Antibody Fv design against a Paenibacillaceae glutaredoxin

The starting design is an antibody Fv that sits on a helix and the nearby loops of a glutaredoxin from Paenibacillaceae. However plausible they look, the structures and binding effects described here are computed, not measured.

Target sequence: MSTIEIFKDGSPQSDDLEARVRELACPRCSILVYDVGSPECEAELQSRAAKYGIGSLPAVTLDGKAVSPEQLNKGKVSEILRNLLHK

Starting design: VH: QVQLVESGPALVKPTQTLTLTCSFSGFSLSTGGASMSWIRQPPGKALEWLALIYSFNLKRYSSSLKTRLTISKDTSKSQVVLTMTNMDPVDTATYYCARVGYAPDVRGSYFDLWGRGTLVTVSS VL: QPVLTQPPSASGTPGQRVTISCSGSSSNIGAYSVSWYQQVPGTAPKLLIYGNNNRPSGVPDRFSGSKSATSASLAISGLQSEDEADYYCAANDSSLNRGTVFGGGTKLTVL

Modelled complex:
Amino acid sequence: MSTIEIFKDGSPQSDDLEARVRELACPRCSILVYDVGSPECEAELQSRAAKYGIGSLPAVTLDGKAVSPEQLNKGKVSEILRNLLHK
Amino acid sequence: QVQLVESGPALVKPTQTLTLTCSFSGFSLSTGGASMSWIRQPPGKALEWLALIYSFNLKRYSSSLKTRLTISKDTSKSQVVLTMTNMDPVDTATYYCARVGYAPDVRGSYFDLWGRGTLVTVSS
Amino acid sequence: QPVLTQPPSASGTPGQRVTISCSGSSSNIGAYSVSWYQQVPGTAPKLLIYGNNNRPSGVPDRFSGSKSATSASLAISGLQSEDEADYYCAANDSSLNRGTVFGGGTKLTVL
Repeated sequence: MSTIEIFKDGSPQSDDLEARVRELACPRCSILVYDVGSPECEAELQSRAAKYGIGSLPAVTLDGKAVSPEQLNKGKVSEILRNLLHK
Repeated sequence: QVQLVESGPALVKPTQTLTLTCSFSGFSLSTGGASMSWIRQPPGKALEWLALIYSFNLKRYSSSLKTRLTISKDTSKSQVVLTMTNMDPVDTATYYCARVGYAPDVRGSYFDLWGRGTLVTVSS
Repeated sequence: QPVLTQPPSASGTPGQRVTISCSGSSSNIGAYSVSWYQQVPGTAPKLLIYGNNNRPSGVPDRFSGSKSATSASLAISGLQSEDEADYYCAANDSSLNRGTVFGGGTKLTVL
């Protein structure tokens, strides 16, 4: 089972990213969402961002490995996530 | 061992721009996933929060001062910088930088390490 | 004017228990955890309590915190002369985009 972690900055762009990740996730994938706009998430977001070396939001990790910002561009997100999820 | 040191001018003229630097020591930049904040205290008065920068570079500002403030971070230099425009005598205060803490059972944030502060006097 | 309301002063004699109140609203203390800071005159503030009732390492267990609804309280038992300081409560505030609000501070005098 793979774990996908989504780090949101509260923007509409980060909402779009979450929606696309959910479309691509396999049925057995675990999806965790950390939104800087939610007080419940803030401590875990900080801890995970430090652990994974995340330097900007929004971000996505697959099994703790960050996906590059270029890979998150609108035109390529689905292909990139599909390839990462097969590994 | 861990320290925060504020630096900047002690005296500023009205309308000038204040630039303050907070330097970290005693821990590495790779553990600097910490968020940093600026707080000020006018002589004999209460603490007033000014700004915060997250480790991932998102920024928050005091709503009343937001048009006058800019916070930035230089990870390579272990520094956080605050700029405040259009200084006025009422802005005379000790300015502190502080490390922002977060914990699993805590809603929101707190300031777990404070610099010694730097007094900025705005002449009349 | 501070968003959180504290009494401007408090006092006690050595060995007594003193409490300092902090009153807020649903957008701050009602939604976020409270922290407390001790400031000895001429020095920087120091974290005393976080998460309503947690003590950082090095803070004696005679300091304790509590929260109920939109109010918080700092208690100091076994009062000592070195406890003479200013005490500030703080919380984030949702109406201020999660900025931090402080109380006006309480000057504690040990008689």

HC and LC mark the binder's heavy and light chains, each numbered sequentially rather than by an antibody scheme. HC F56 lies against target V36, L45, Q46, S56 and L57, while HC S35, S55 and Y102 hydrogen-bond to target Q46. Target E42 takes a hydrogen bond from HC Y54 and a salt bridge from LC R98, and target E40 pairs with HC R107. Each step is made on, and compared with, the best design so far, called the template.

1. HC F56Y, R60W, Y102H and G108M come together. HC F56 fills the patch around target L45 and L57, HC Y102 covers target E42, A43 and Q46, and the other two make only glancing contact. Predicted affinity is far lower. No reliable pose emerges, though an added hydroxyl at HC 56 may suit that largely nonpolar patch poorly.

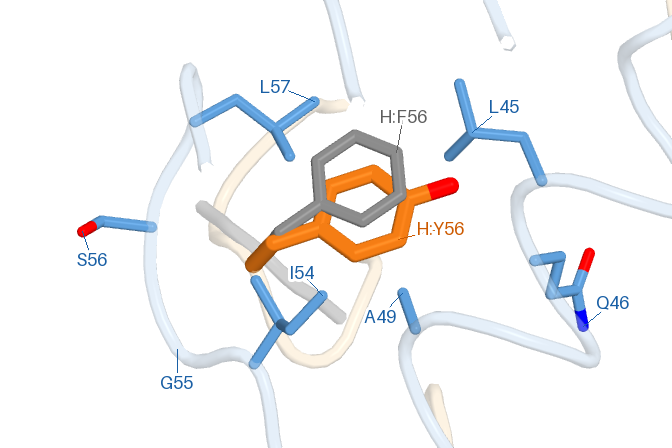
HC F56Y near target L45, Q46 and L57, with the old side chain gray, the new one orange and target residues blue. Throughout, dashed lines are the polar contacts of just the one model drawn; the text counts only contacts that most of the models share.

2. HC Y54M and F56R with LC Y32V replace three aromatics, whose contacts include target E42, the L45 patch and P39 respectively. The calculation strongly disfavors the set and cannot place it with confidence. Putting a charge among nonpolar side chains is one likely cost.

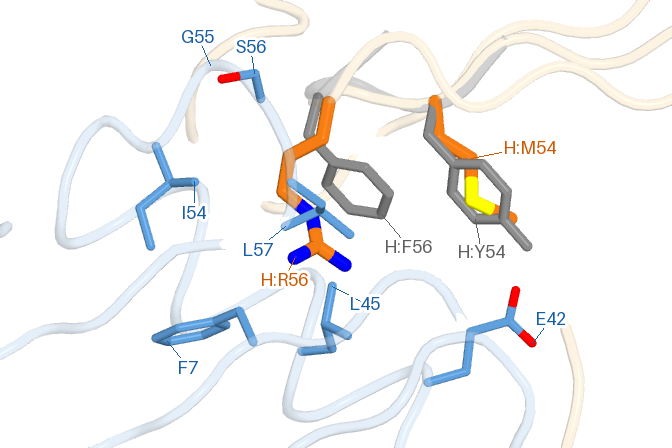
HC F56R and Y54M, overlaid on the template's pose, near target E42, L45 and L57.

3. HC P104L changes a proline that grazes target A43, while LC A31S and L96H change residues with no lasting contact. The modelled interaction gets stronger, and all three enter the template. HC L104 now rests against target A43 and E44. That added packing is the likeliest reason, since the LC positions still make no steady contact, but it is not tested alone.

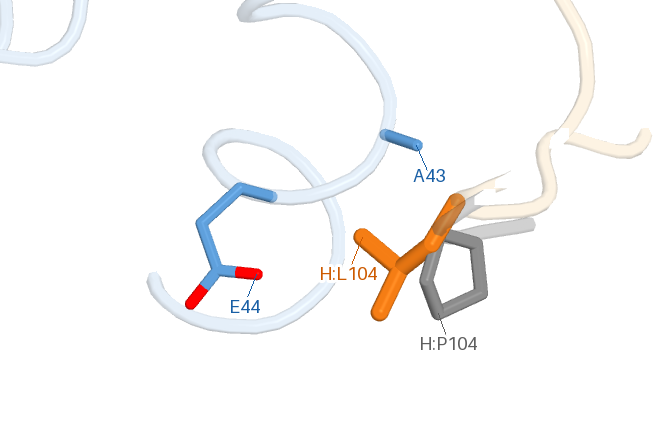
HC P104L beside target A43 and E44.

4. HC F56S takes the ring from the target's L45 patch, and LC R98I replaces the arginine that pairs with target E42 and bonds to the backbone of target V36 and G37. Predicted affinity falls sharply, and the pose is uncertain. Serine offers little packing and isoleucine no polar group, so either could be responsible.

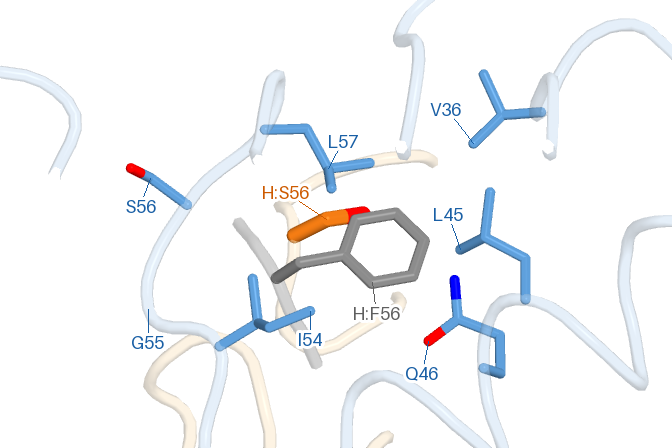
HC F56S among target V36, L45 and L57.

5. LC R98L alters the same partner of target E42, alongside HC G108K at a glycine that skims target P39 and E42. The modelled interaction becomes much weaker, with no dependable structure. Leucine cannot form the salt bridge, and lysine may crowd the start of the helix.

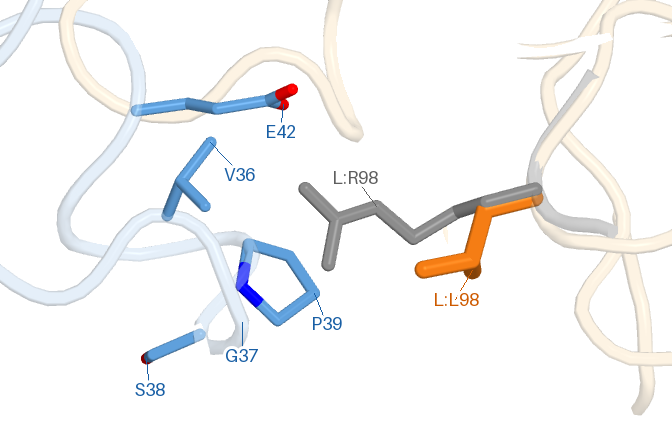
LC R98L, superposed on the template's pose, near target V36, G37 and E42.

6. HC Y102H and L104K change residues lying along the target helix between E42 and Q46. With them, LC Y32W and R98P change contacts to target P39 and E42. This combination is heavily disfavored by the calculation. Its placement is unresolved, but lost helix packing and the missing arginine are both plausible causes.

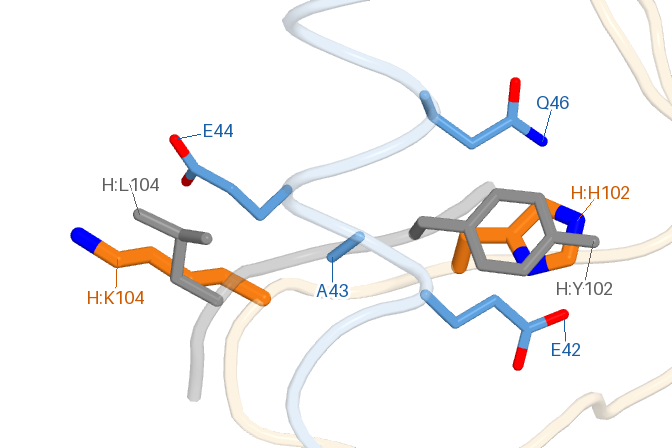
HC Y102H and L104K by target E42, A43, E44 and Q46.

7. The mutations are HC G32F, S35L, Y54N and F56S. In the template the glycine brushes target A49, A50 and I54, the serine bonds to target Q46, and both aromatics touch target V36. Predicted affinity is much lower. Without a trustworthy pose, the loss of two neighboring rings is only a suspected cause.

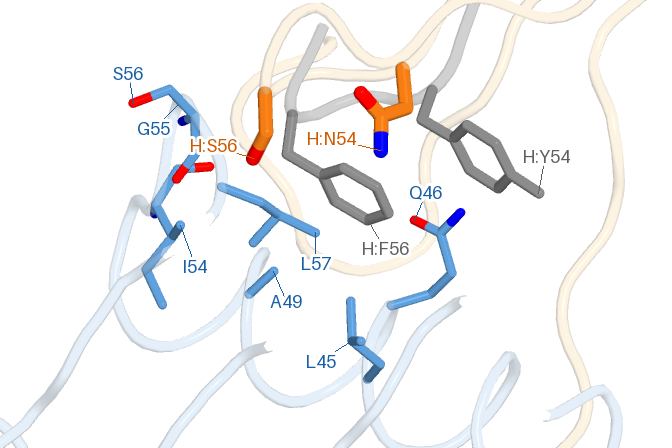
HC F56S and Y54N, laid over the template's pose, near target L45, Q46 and L57.

8. HC G32H enlarges the glycine near target A50, and LC R98Y puts a ring in place of the arginine at target E42. The modelled interaction weakens greatly, and no clear arrangement results. Tyrosine can donate a hydrogen bond but lacks the charge, which may matter here, as may crowding by histidine.

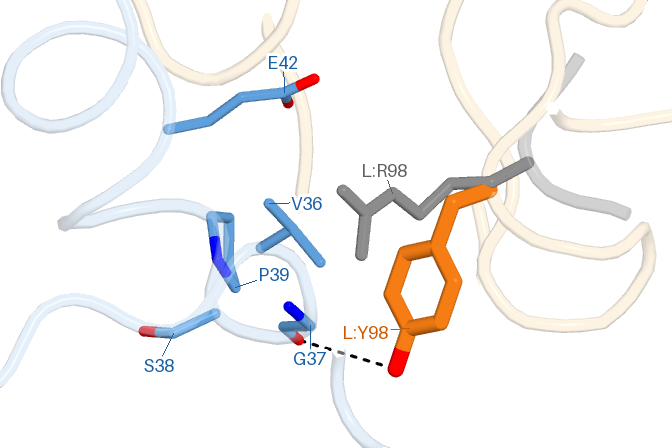
LC R98Y near target V36, G37 and E42.

9. HC Y54R replaces a ring that touches target V36 and bonds to target E42, and HC N57L replaces an amide bonded to the target G55 backbone. The calculation disfavors the pair by a wide margin. The new contacts are uncertain; a positive charge near target E42 apparently does not make up for what is removed.

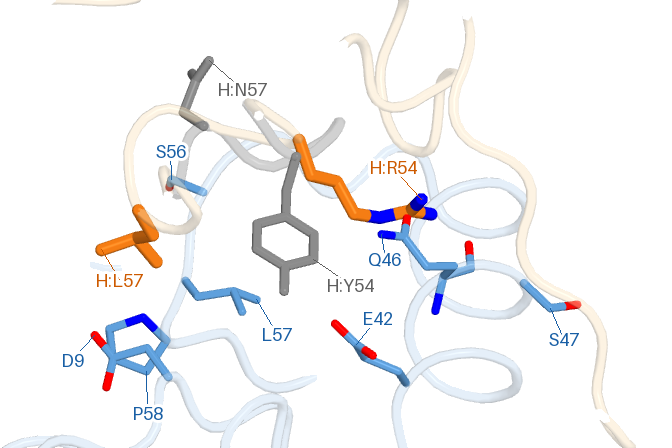
HC Y54R and N57L, overlaid on the template's pose, near target E42, Q46 and S56.

10. HC T31P and G32Y alter residues by target G53 and I54, while HC Y54F and Y102I alter two tyrosines on target E42. Predicted affinity is lower. HC Y32 takes over the contact with target G53, HC I102 shifts to target Q46 and S47, and HC R60 gains a salt bridge to target E42. The hydrogen bonds from HC 54 to target E42 and HC S55 to target Q46 disappear, which may outweigh that gain.

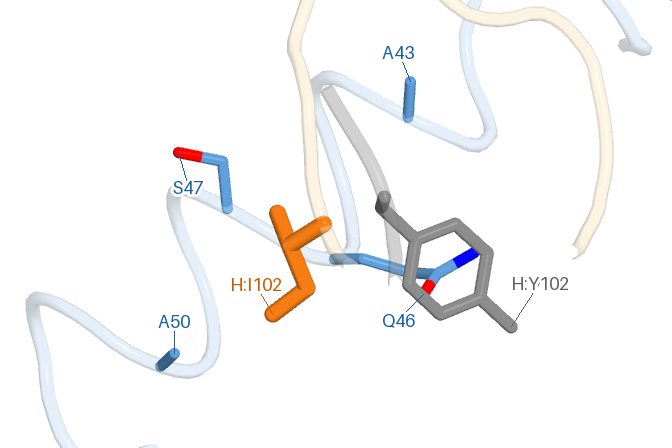
HC Y102I near target Q46 and S47, with the old binder laid onto the new pose.

11. HC A103R, D105G and V106I come with LC S94K. Of the old residues, only the alanine keeps any contact, a faint one with target A43. The calculation favors this set, which is carried forward. The new side chains add no direct contacts, but HC R107 gains packing with target P39 and LC R98 with target G37. A more positive binder may suit this acidic helix, or the loops may settle differently.

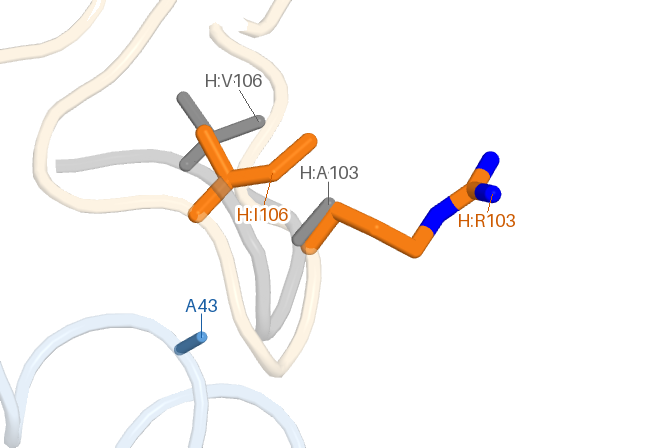
HC A103R and V106I with target A43.

12. HC S109D, at a position without steady contact, joins LC R98L, at the arginine holding target V36, G37 and E42. Predicted affinity drops steeply, leaving no convincing pose. Removing the salt bridge while adding an acid probably works against the target's glutamates.

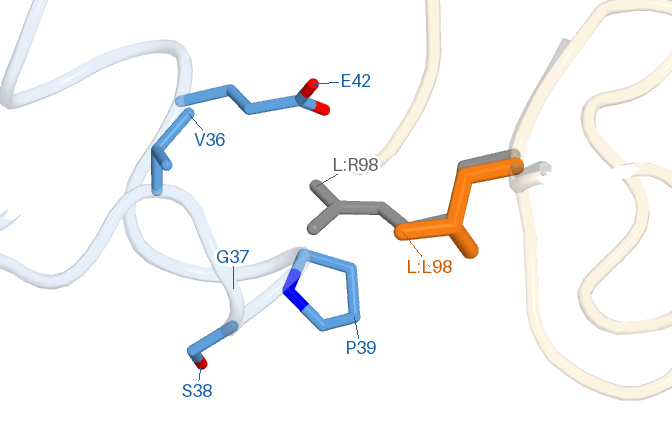
LC R98L, set onto the template's pose, by target G37, P39 and E42.

13. HC T31S trims a residue touching target G53 and I54, HC R103E reverses a charge near target A43, and HC I106V restores a valine where there is no steady contact. The modelled interaction gets weaker. HC S31 keeps only target G53, HC E103 and V106 graze target A43, and LC R98 loses its bonds to target V36 and E42. Charge repulsion would fit step 11, though it is not isolated.

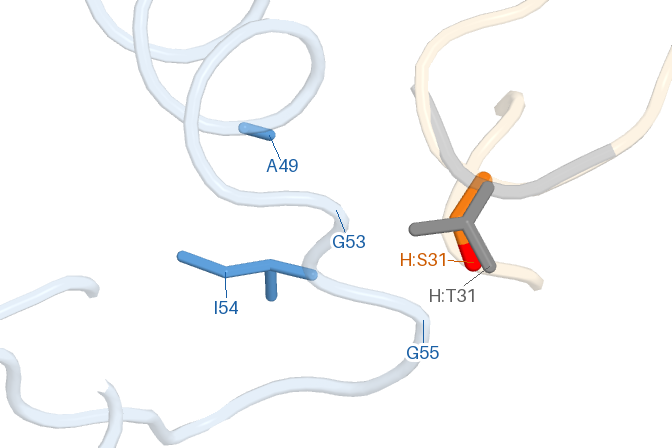
HC T31S beside target G53 and I54.

14. HC T31I and G32S change residues near target I54, HC F56L changes the ring on the target's L45 patch, and HC R103K changes a light contact with target A43. The result is strongly disfavored by the calculation, and its geometry is unreliable. Leucine keeps HC 56 nonpolar, so the ring's shape may matter too, although the other mutations could contribute.

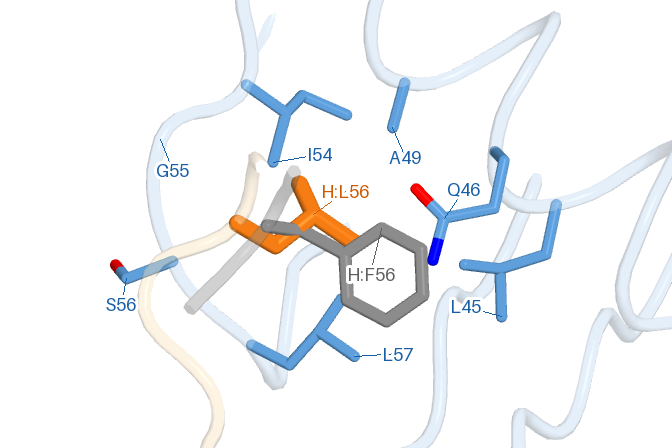
HC F56L among target L45, Q46, A49 and L57.

15. HC F111L and LC N92R replace two residues with no stable target contact. Predicted affinity is higher, and both join the template. LC R92 forms a salt bridge with target E42, HC Y102 bonds to that glutamate, and HC F56 and LC K94 gain packing with target G55 and P39 respectively. Meanwhile LC R98 gives up its bonds to target V36 and E42, and HC S35 its bond to target Q46. The new grip on the glutamate probably explains the gain, though HC L111 may help indirectly.

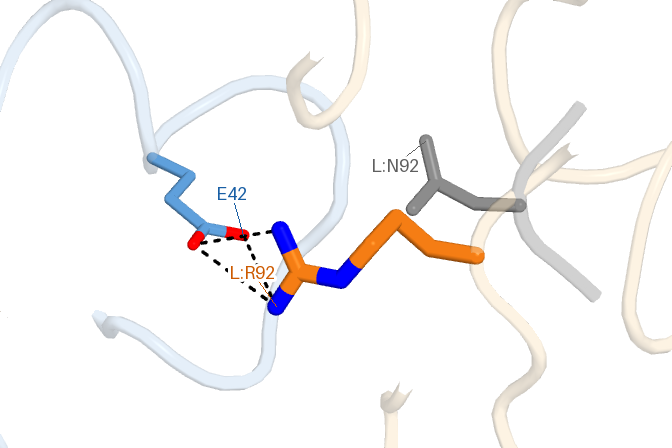
LC N92R with target E42.

16. HC G32I and S35Q enlarge residues that lightly touch target Q46, and LC R92E reverses the charge paired with target E42. The modelled interaction is far weaker. No pose is secure, but repulsion between the glutamates is a likely cause, perhaps with crowding along the helix.

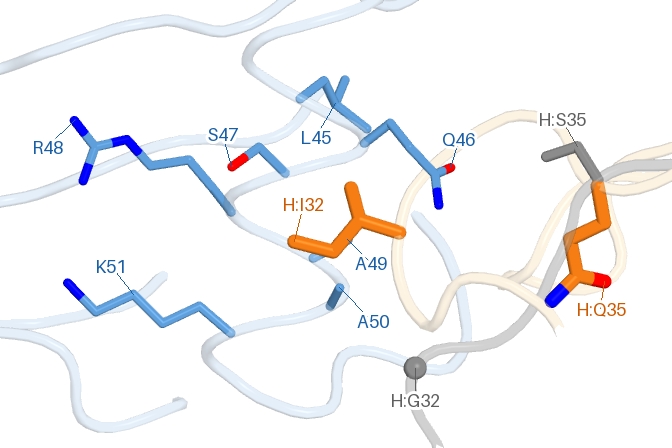
HC G32I and S35Q, overlaid on the template's pose, near target Q46, A49 and A50.

17. HC F56A removes the ring from the target's L45 patch, and LC Y32M replaces the ring on target P39. Predicted affinity is much lower, with the placement in doubt. Alanine presumably leaves the patch uncovered, and methionine may fit against proline less well.

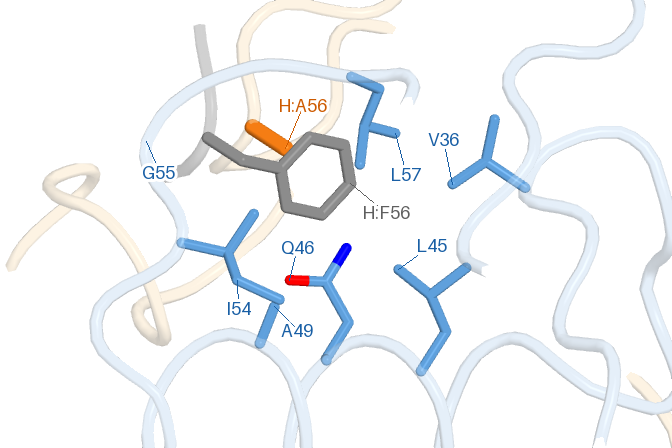
HC F56A among target V36, L45 and L57.

The best design is the template from step 15, carrying HC A103R, P104L, D105G, V106I and F111L with LC A31S, N92R, S94K and L96H. Its predicted affinity is far higher than the starting design's, and its interface is modelled with moderate confidence.

Final design: VH: QVQLVESGPALVKPTQTLTLTCSFSGFSLSTGGASMSWIRQPPGKALEWLALIYSFNLKRYSSSLKTRLTISKDTSKSQVVLTMTNMDPVDTATYYCARVGYRLGIRGSYLDLWGRGTLVTVSS VL: QPVLTQPPSASGTPGQRVTISCSGSSSNIGSYSVSWYQQVPGTAPKLLIYGNNNRPSGVPDRFSGSKSATSASLAISGLQSEDEADYYCAARDKSHNRGTVFGGGTKLTVL

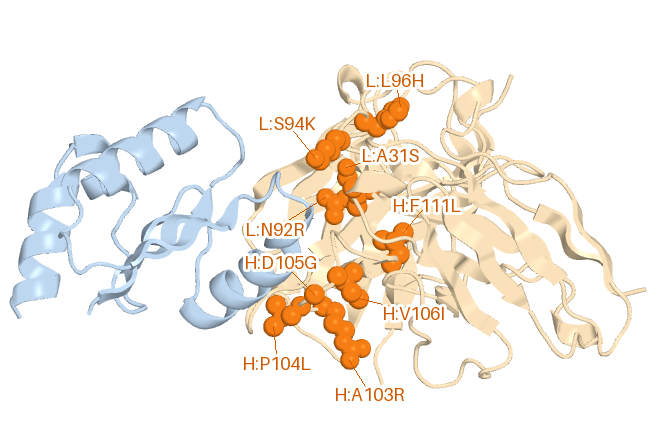
The final complex, with the target pale blue, the binder pale orange and side chains that differ from the start as orange spheres.

The predictions favor a binder that covers the target's V36, L45 and L57 patch with phenylalanine at HC 56 and surrounds target E42 with tyrosines at HC 54 and 102 and arginine at LC 92. Around that core, they favor leucine at HC 104 against the helix, arginine at HC 107 for target E40, and tyrosine at LC 32 on target P39. Small polar side chains at HC 55 and 57 supply hydrogen bonds to target Q46 and the target G55 backbone, and arginine at LC 98 holds the target G37 backbone.

The calculation disfavors every set that replaces HC Y54, HC F56, HC Y102 or LC R98, enlarges HC G32, or introduces an acid. Positive charge appears useful where it displaces no established contact, though the set with HC G108K is disfavored too. Because every step combines mutations, these preferences for single positions remain inferences.